Side-chain changes in a minibinder against an MGMT family protein

The target is an MGMT family protein from Actinomycetaceae: MRTELILRLVEQIPPGKAATYGQIARIVGTGARVVGRVMVQWGESVPWWRVVNVHGKFPKNLRSGARSHWVDEGMMMLGDGEQIDLNRCQVDDELLESNCQKIREILRKEADENGCQVFQ

The starting minibinder is: SRELRFFLSRFKRAPKRSSSPRSYLEFAARKAEELGFSELARAIRRLLAEDVEEALRWFREFLRSN

This is the structural model for those sequences.
């Protein structure tokens, strides 16, 4: 399960930047549906407003909450605040790839430590 | 358990990004219930019904102790 990797990667998206579900999925090596499910199940625990569809939008019921966060972070927007300007705000793949590698190593070490404690 | 360790890890990290104490604790109670930690879910909800700040202090201590 890649749930924790996805969540930690989202946590590392800088304020004022955003990623798409497909972008995260590609970097992690999984499907966009998997990223979406993780965000439905655990998104409240991460800066979920920084993860958007390819149009820079959320479903209508989440837009007001997302817009509040976007304003707070100085996120560049289009369409009277209905969507993020991804051309200006999308986080670089290189940054996400670098963070993904670091998080994989951290999680590997955490699993080894937990395995040691459990079997010891 | 692995489920408990994941729960603890997530909620220890989540306070840095939480919108409000009530929302954070309601989310914690829902996830605890989903993962089968029914006594924890009930404890959080009971304290929330009385005093959000007390519930938050109790939950933070629970996280620190586990």
């Amino acid at each position: 399960m890649r749930t924790e990797l996805i969540l930690r990667l989202v946590e590392q998206i800088p304020p004022g930047k955003a990623a798409t579900y497909g972008q995260i999925a590609r970097i992690v090596g999984t499907g966009a549906r998997v990223v979406g499910r993780v965000m439905v199940q655990w998104g409240e625990s991460v800066p979920w407003w920084r993860v958007v569809n390819v149009h820079g939008k959320f479903p209508k019921n989440l837009r007001s909450g997302a817009r509040s966060h976007w304003v707070d972070e100085g996120m560049m927007m289009l369409g009277d605040g209905e969507q993020i300007d991804l051309n200006r705000c999308q986080v670089d793949d290189e940054l996400l790839e670098s963070n993904c590698q670091k998080i994989r190593e951290i999680l590997r070490k955490e699993a080894d430590e937990n395995g040691c404690q459990v079997f010891q | 358990s692995r489920e408990l360790r994941f729960f603890l890890s997530r909620f220890k990290r989540a306070p840095k990004r939480s919108s409000s104490p009530r929302s954070y604790l309601e989310f914690a109670a829902r996830k605890a219930e989903e993962l089968g930690f029914s006594e924890l879910a009930r404890a959080i909800r009971r304290l929330l019904a009385e005093d959000v700040e007390e519930a938050l202090r109790w939950f933070r201590e629970f996280l620190r102790s586990n």

All structures and binding effects described here are predicted by computation, and none is an experimental finding.

What happens when binder arginine 10 changes to valine and leucine 35 to tyrosine? Arg10 forms salt bridges with target Glu4 and Glu11, rests against Leu7 and Trp42, hydrogen-bonds to Ser45 and lies near the like-charged Arg8, while Leu35 grazes target Trp42. The modelled interaction stays about as strong, so the starting design remains the incumbent, the best so far. Both new residues contact target Trp42, and the binder shifts, gaining contacts with target Glu4, Leu7 and Asn114 that may offset the lost salt bridges.

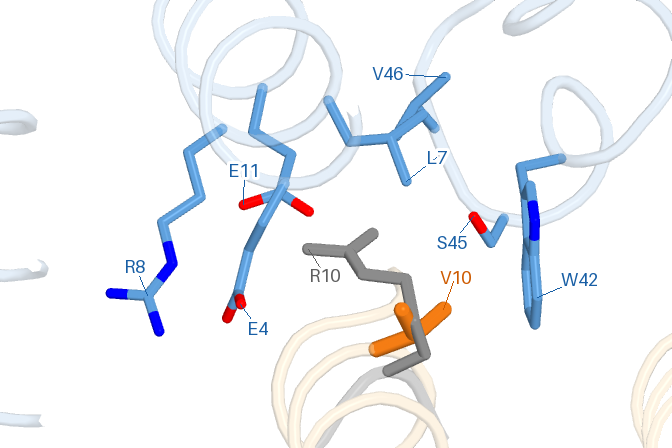
Binder arginine 10 to valine, old side chain gray and new orange, with target residues including Glu4, Glu11 and Trp42 in blue. The close-ups each come from a single predicted structure, whose polar contacts are dashed; the text goes by what most predictions agree on, which may be fewer bonds.

How does the binder fare with phenylalanine 6 to tyrosine and phenylalanine 27 to tyrosine? Phe6, in the first helix, touches target Glu4 and Trp42; Phe27, in the second, touches target Trp42, Glu44 and Ser45. The modelled interaction gets weaker. This mutant cannot be placed reliably on the target, and neither added hydroxyl can be blamed alone.

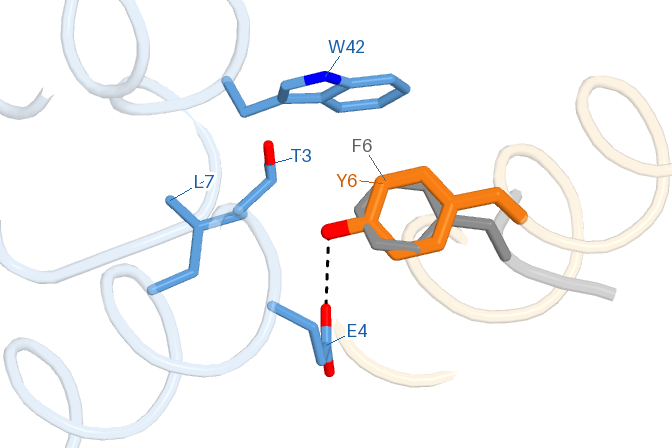
Binder phenylalanine 6 to tyrosine, with target Thr3, Glu4, Leu7 and Trp42.

What follows from changing binder glutamate 3 to alanine? This first-helix residue has no lasting contact with the target. Predicted binding is essentially unchanged, and the incumbent stays. Alanine finds no partner either, which probably explains the indifference.

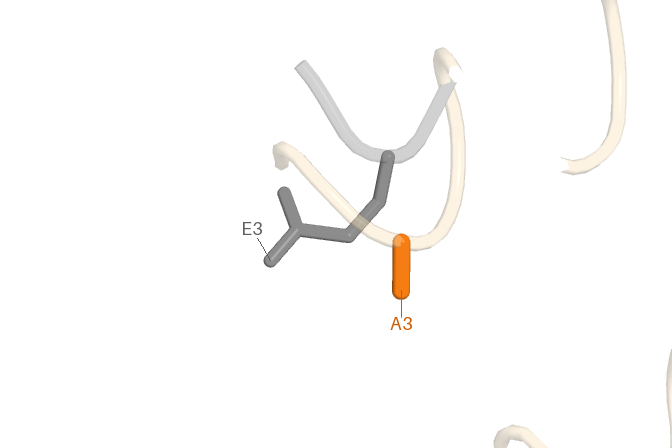
Binder glutamate 3 to alanine, with no target residue near enough to show.

What does leucine 35 to serine do in the binder's second helix? Leu35 only brushes target Trp42. The modelled interaction becomes much weaker, with no dependable bound arrangement. So slight a contact hardly explains the loss; perhaps leucine also supports the binder's fold in a way that small, polar serine cannot.

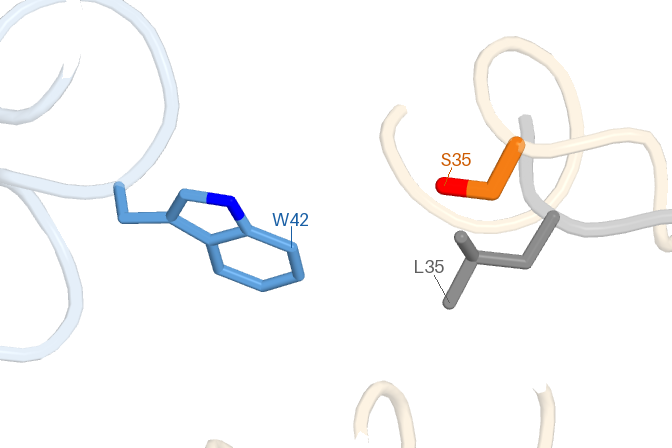
Binder leucine 35 to serine, beside target Trp42.

What if the binder takes arginine 10 to glutamine, phenylalanine 27 to methionine and lysine 31 to tyrosine together? All three original residues touch target Trp42. Arg10 also pairs with target Glu4 and Glu11, Phe27 meets target Glu44 and Ser45, and Lys31 hydrogen-bonds to the backbone of target Gln41. The result is a far weaker modelled interaction and an uncertain placement. Removing two positive charges may matter on this glutamate-bearing surface, but the three effects cannot be separated.

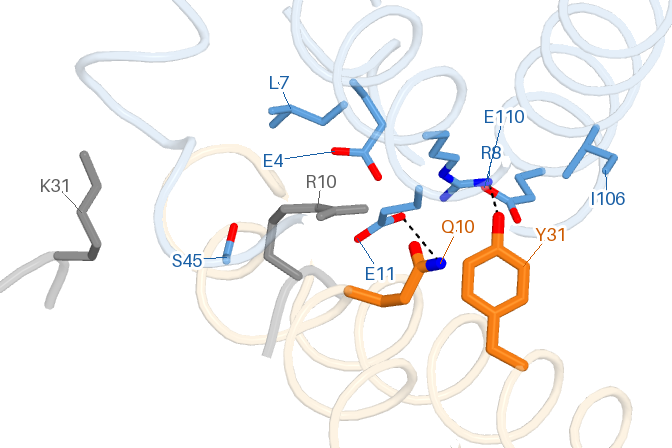
Binder arginine 10 to glutamine and lysine 31 to tyrosine, with target residues including Glu4, Glu11 and Ser45.

How does binder lysine 31 to arginine compare with the incumbent? From the second helix, Lys31 bonds to the target's Gln41 backbone and leans on its Trp42. The modelled interaction holds level, and lysine is retained. Arg31 lies against both residues without the hydrogen bond, suggesting that another long, positive side chain can serve here.

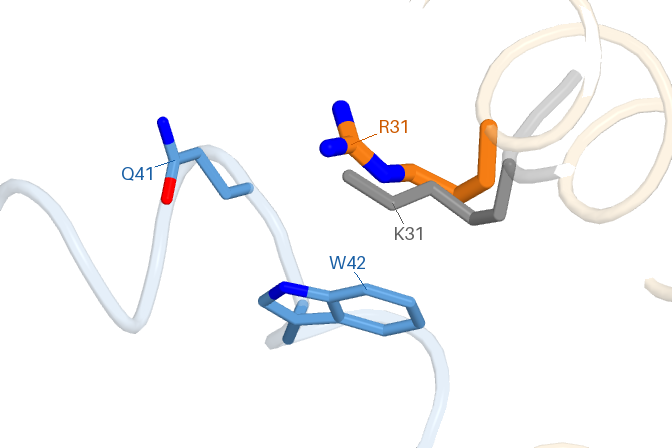
Binder lysine 31 to arginine, with target Gln41 and Trp42.

What is the effect of binder phenylalanine 6 to tryptophan? Phe6 sits against target Glu4 and Trp42. Predicted strength is about the same, so the change is not kept. Trp6 preserves both contacts, reaches target Thr3 and hydrogen-bonds to Glu4. The site apparently has room for a larger ring, though the contacts do not explain the lack of gain.

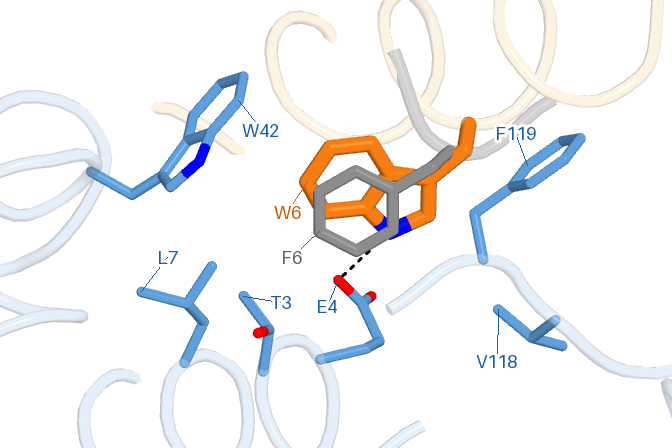
Binder phenylalanine 6 to tryptophan, with target residues including Thr3, Glu4 and Trp42.

What comes of arginine 13 to aspartate in the binder's first helix? Arg13 forms a salt bridge with target Glu11 and lies against target Arg8 despite their shared charge. The modelled interaction weakens, leaving no trustworthy bound structure. Aspartate might suit Arg8, but losing the bridge and facing Glu11 with a negative charge probably costs more.

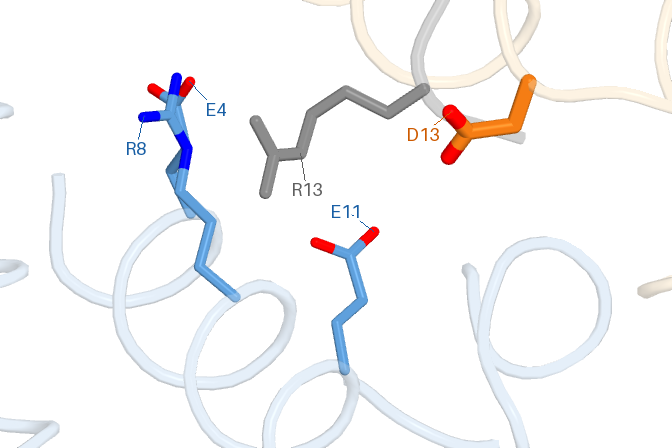
Binder arginine 13 to aspartate, with target Glu4, Arg8 and Glu11.

How does the binder respond to phenylalanine 6 to aspartate? The original ring contacts target Glu4 and Trp42. The modelled interaction gets much weaker, and the mutant has no well-defined position on the target. A likely reason is that aspartate removes nonpolar contact with Trp42 while bringing a like charge toward Glu4.

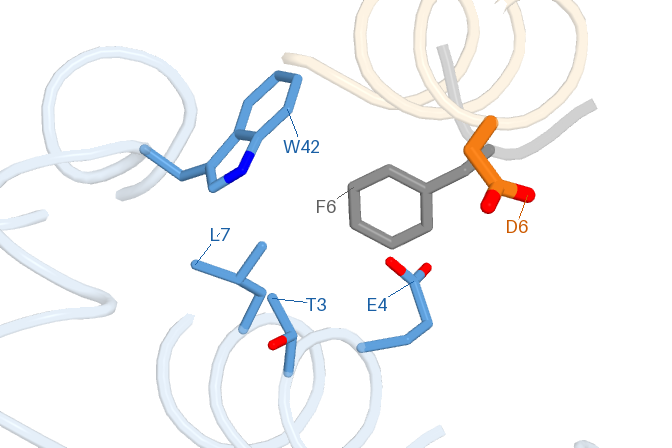
Binder phenylalanine 6 to aspartate, with target Thr3, Glu4, Leu7 and Trp42.

What about binder arginine 10 to methionine on its own? Arg10 links target Glu4 and Glu11 and also contacts Leu7, Trp42 and Ser45. This mutant has a weaker modelled interaction, and its contacts cannot be assigned with confidence. Methionine resembles arginine's nonpolar stem, so the missing charged tip is the probable cause.

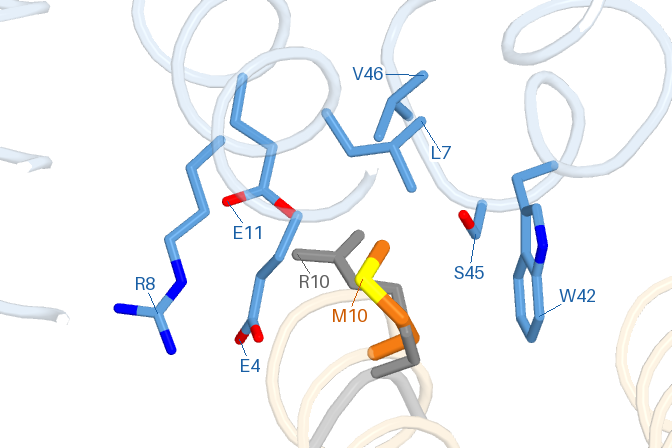
Binder arginine 10 to methionine, with target residues including Glu4, Leu7, Glu11 and Trp42.

What happens with arginine 5 to histidine and arginine 17 to tryptophan, both in the binder's first helix? Arg5 has no stable target contact, and Arg17 lies near the positive target Arg50. The modelled interaction gets stronger, and this mutant becomes the incumbent. His5 remains unengaged, while Trp17 settles against target Glu11, Ser45, Val46 and Pro47. Trading charge repulsion for broad ring contact is a plausible explanation, although neither change is tested alone.

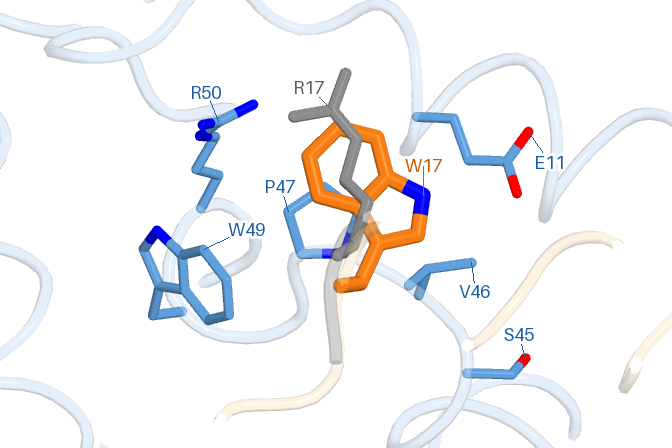
Binder arginine 17 to tryptophan, with target Glu11, Ser45, Val46, Pro47, Trp49 and Arg50.

With His5 and Trp17 in the binder, what does arginine 10 to methionine do? Arg10 still bridges to target Glu4 and Glu11 and hydrogen-bonds to Ser45. The modelled interaction again weakens. Met10 keeps contact with target Leu7 and Trp42, binder Phe6 reaches Leu7, and binder Ser9 gains hydrogen bonds to target Glu4 and Arg8. These additions seem insufficient to replace arginine's polar network.

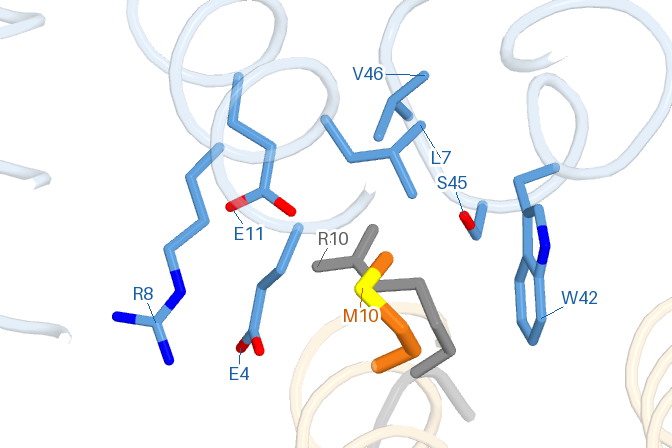
Binder arginine 10 to methionine, with target residues including Glu4, Arg8, Glu11 and Ser45.

Where does binder arginine 13 to glutamine lead? Arg13 pairs with target Glu11 and rests beside target Arg8. It leads to a much weaker modelled interaction. Gln13 scarcely reaches Glu11, and binder Arg10 loses its hydrogen bond to target Ser45. Since a neutral replacement also fares badly, the salt bridge appears important and may help position Arg10.

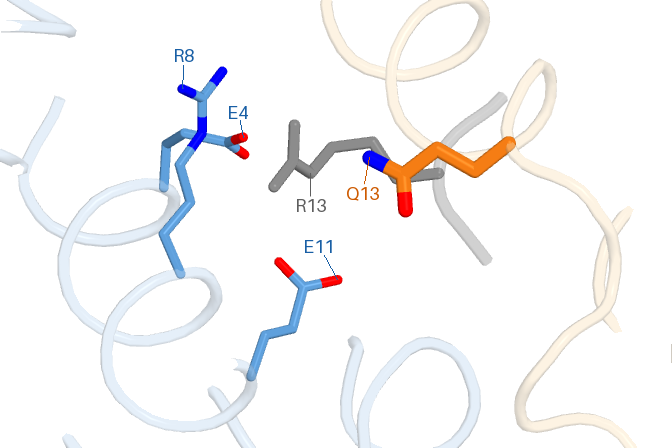
Binder arginine 13 to glutamine, with target Glu4, Arg8 and Glu11.

What results from arginine 30 to tyrosine in the binder's second helix? Arg30 makes a salt bridge with target Glu44. The modelled interaction is weaker than the incumbent's. Tyr30 makes no persistent contact, so the charge pair seems to be lost with nothing in return.

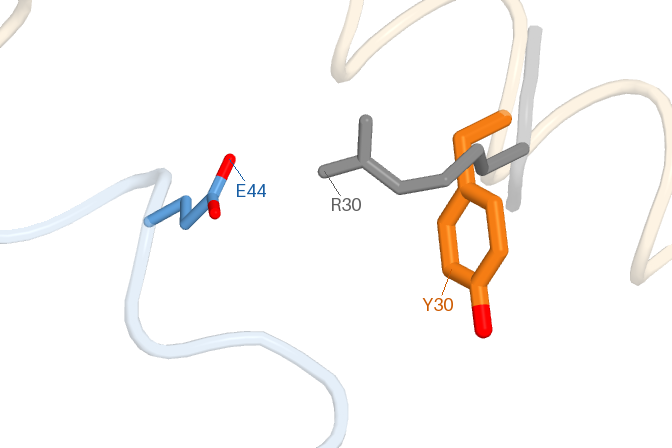
Binder arginine 30 to tyrosine, with target Glu44.

How do leucine 4 to phenylalanine, serine 9 to isoleucine and serine 18 to histidine affect the binder? Leu4 and Ser9 sit in the first helix and Ser18 in the following loop, none in regular contact with the target. Together they strengthen the modelled interaction, and all three are carried forward. Phe4 stays out of contact, Ile9 skims target Glu4 and Arg8, and His18 hydrogen-bonds to the backbone of target Glu44. Binder Phe6 also gains target Leu7, while binder Phe27 loses target Trp42. The new hydrogen bond may anchor the loop, but the credit belongs to the group.

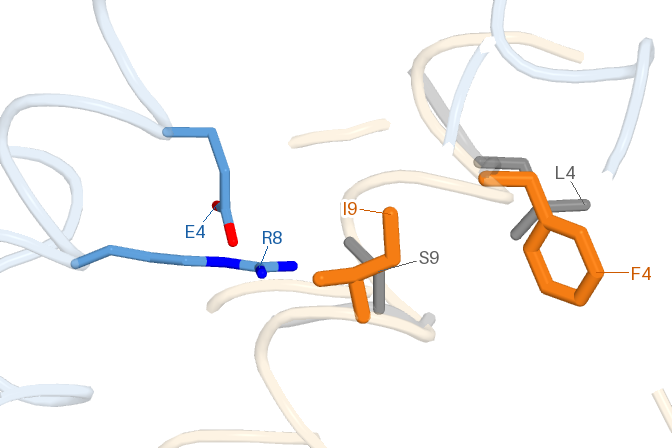
Binder serine 9 to isoleucine and leucine 4 to phenylalanine, with target Glu4 and Arg8.

What does binder phenylalanine 27 to tyrosine do by itself? In the incumbent, Phe27 lies against target Glu44 and Ser45. The modelled interaction grows stronger, making this mutant the incumbent. Tyr27 touches the same residues, so the contacts do not explain the gain, though a hydroxyl may suit these polar neighbors. The earlier double-tyrosine loss may therefore reflect binder Tyr6 or the different surrounding sequence.

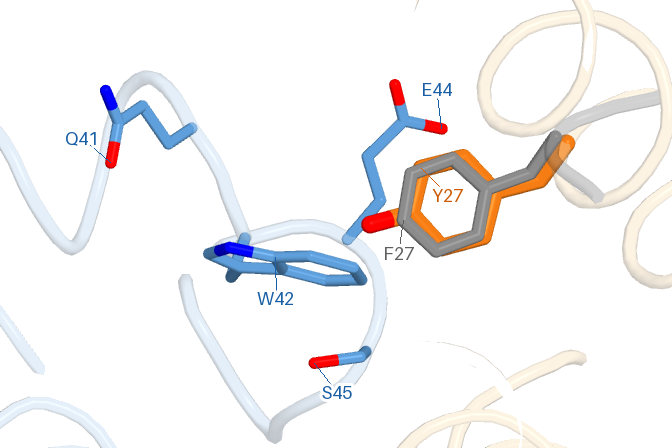
Binder phenylalanine 27 to tyrosine, with target Gln41, Trp42, Glu44 and Ser45.

What if the binder combines phenylalanine 11 to tyrosine, arginine 13 to leucine and lysine 31 to glutamate? Phe11, in the first helix, lightly touches target Trp42, Arg13 bridges to target Glu11, and Lys31 contacts target Gln41 and Trp42. The modelled interaction weakens sharply, and no reliable arrangement emerges. Losing the Glu11 bridge fits the other results at position 13, but either accompanying change could contribute.

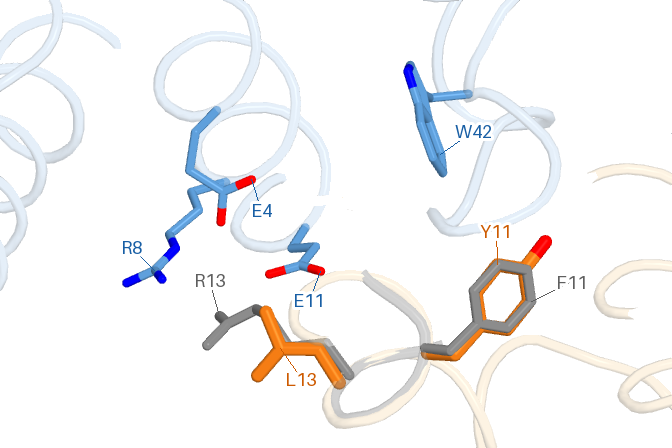
Binder arginine 13 to leucine and phenylalanine 11 to tyrosine, overlaid on the incumbent's pose, with target Glu4, Arg8, Glu11 and Trp42.

How does binder phenylalanine 6 to methionine turn out? Phe6 now touches target Thr3, Glu4, Leu7 and Trp42. The modelled interaction gets stronger, and the change is kept. Met6 contacts only Thr3 and Trp42, so added contact is not the explanation. A flexible nonpolar chain may simply fit more comfortably than a rigid ring.

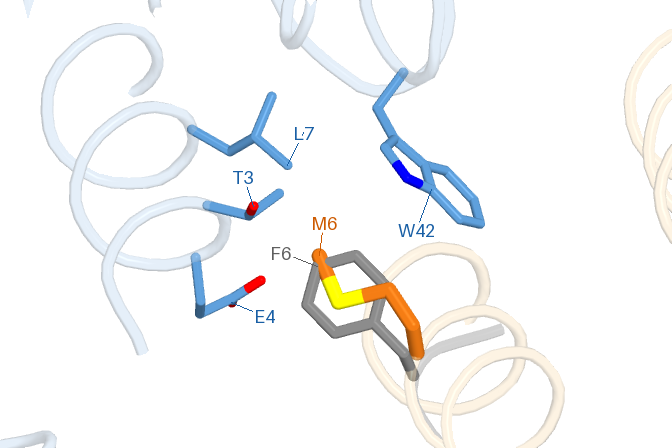
Binder phenylalanine 6 to methionine, with target Thr3, Glu4, Leu7 and Trp42.

The best design overall carries His5 and Trp17, then Phe4, Ile9 and His18, then Tyr27 and Met6. Its modelled interaction is much stronger than the starting design's, and its interface is predicted with confidence.

Its sequence is: SREFHMFLIRFKRAPKWHSSPRSYLEYAARKAEELGFSELARAIRRLLAEDVEEALRWFREFLRSN

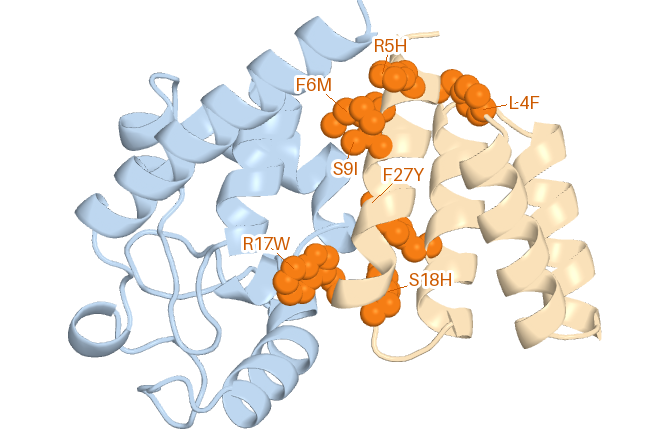
The whole final complex, with the target pale blue, the binder pale orange and side chains that differ from the start as orange spheres.

The predictions favor a binder that meets the target's glutamates with arginines: Arg10 for target Glu4 and Glu11, Arg13 for target Glu11, and Arg30 for target Glu44. Around target Trp42 they favor nonpolar Met6 and Leu35 on the binder, along with a long, positive side chain at position 31. Tyrosine is preferred to phenylalanine at binder position 27, beside target Glu44 and Ser45. Binder Trp17, against target Glu11, Val46, Pro47 and Trp49, and binder His18, bonded to the target's Glu44 backbone, belong to favored combinations, though their separate contributions are unknown.

The predictions disfavor aspartate at binder position 6, serine at 35 and removal of any of the three bridging arginines; the one level result without Arg10 comes with a second change and a shifted binder. Proximity to target Arg8 appears to be a poor reason to give up a salt bridge, and extra contacts alone do not ensure stronger predicted binding.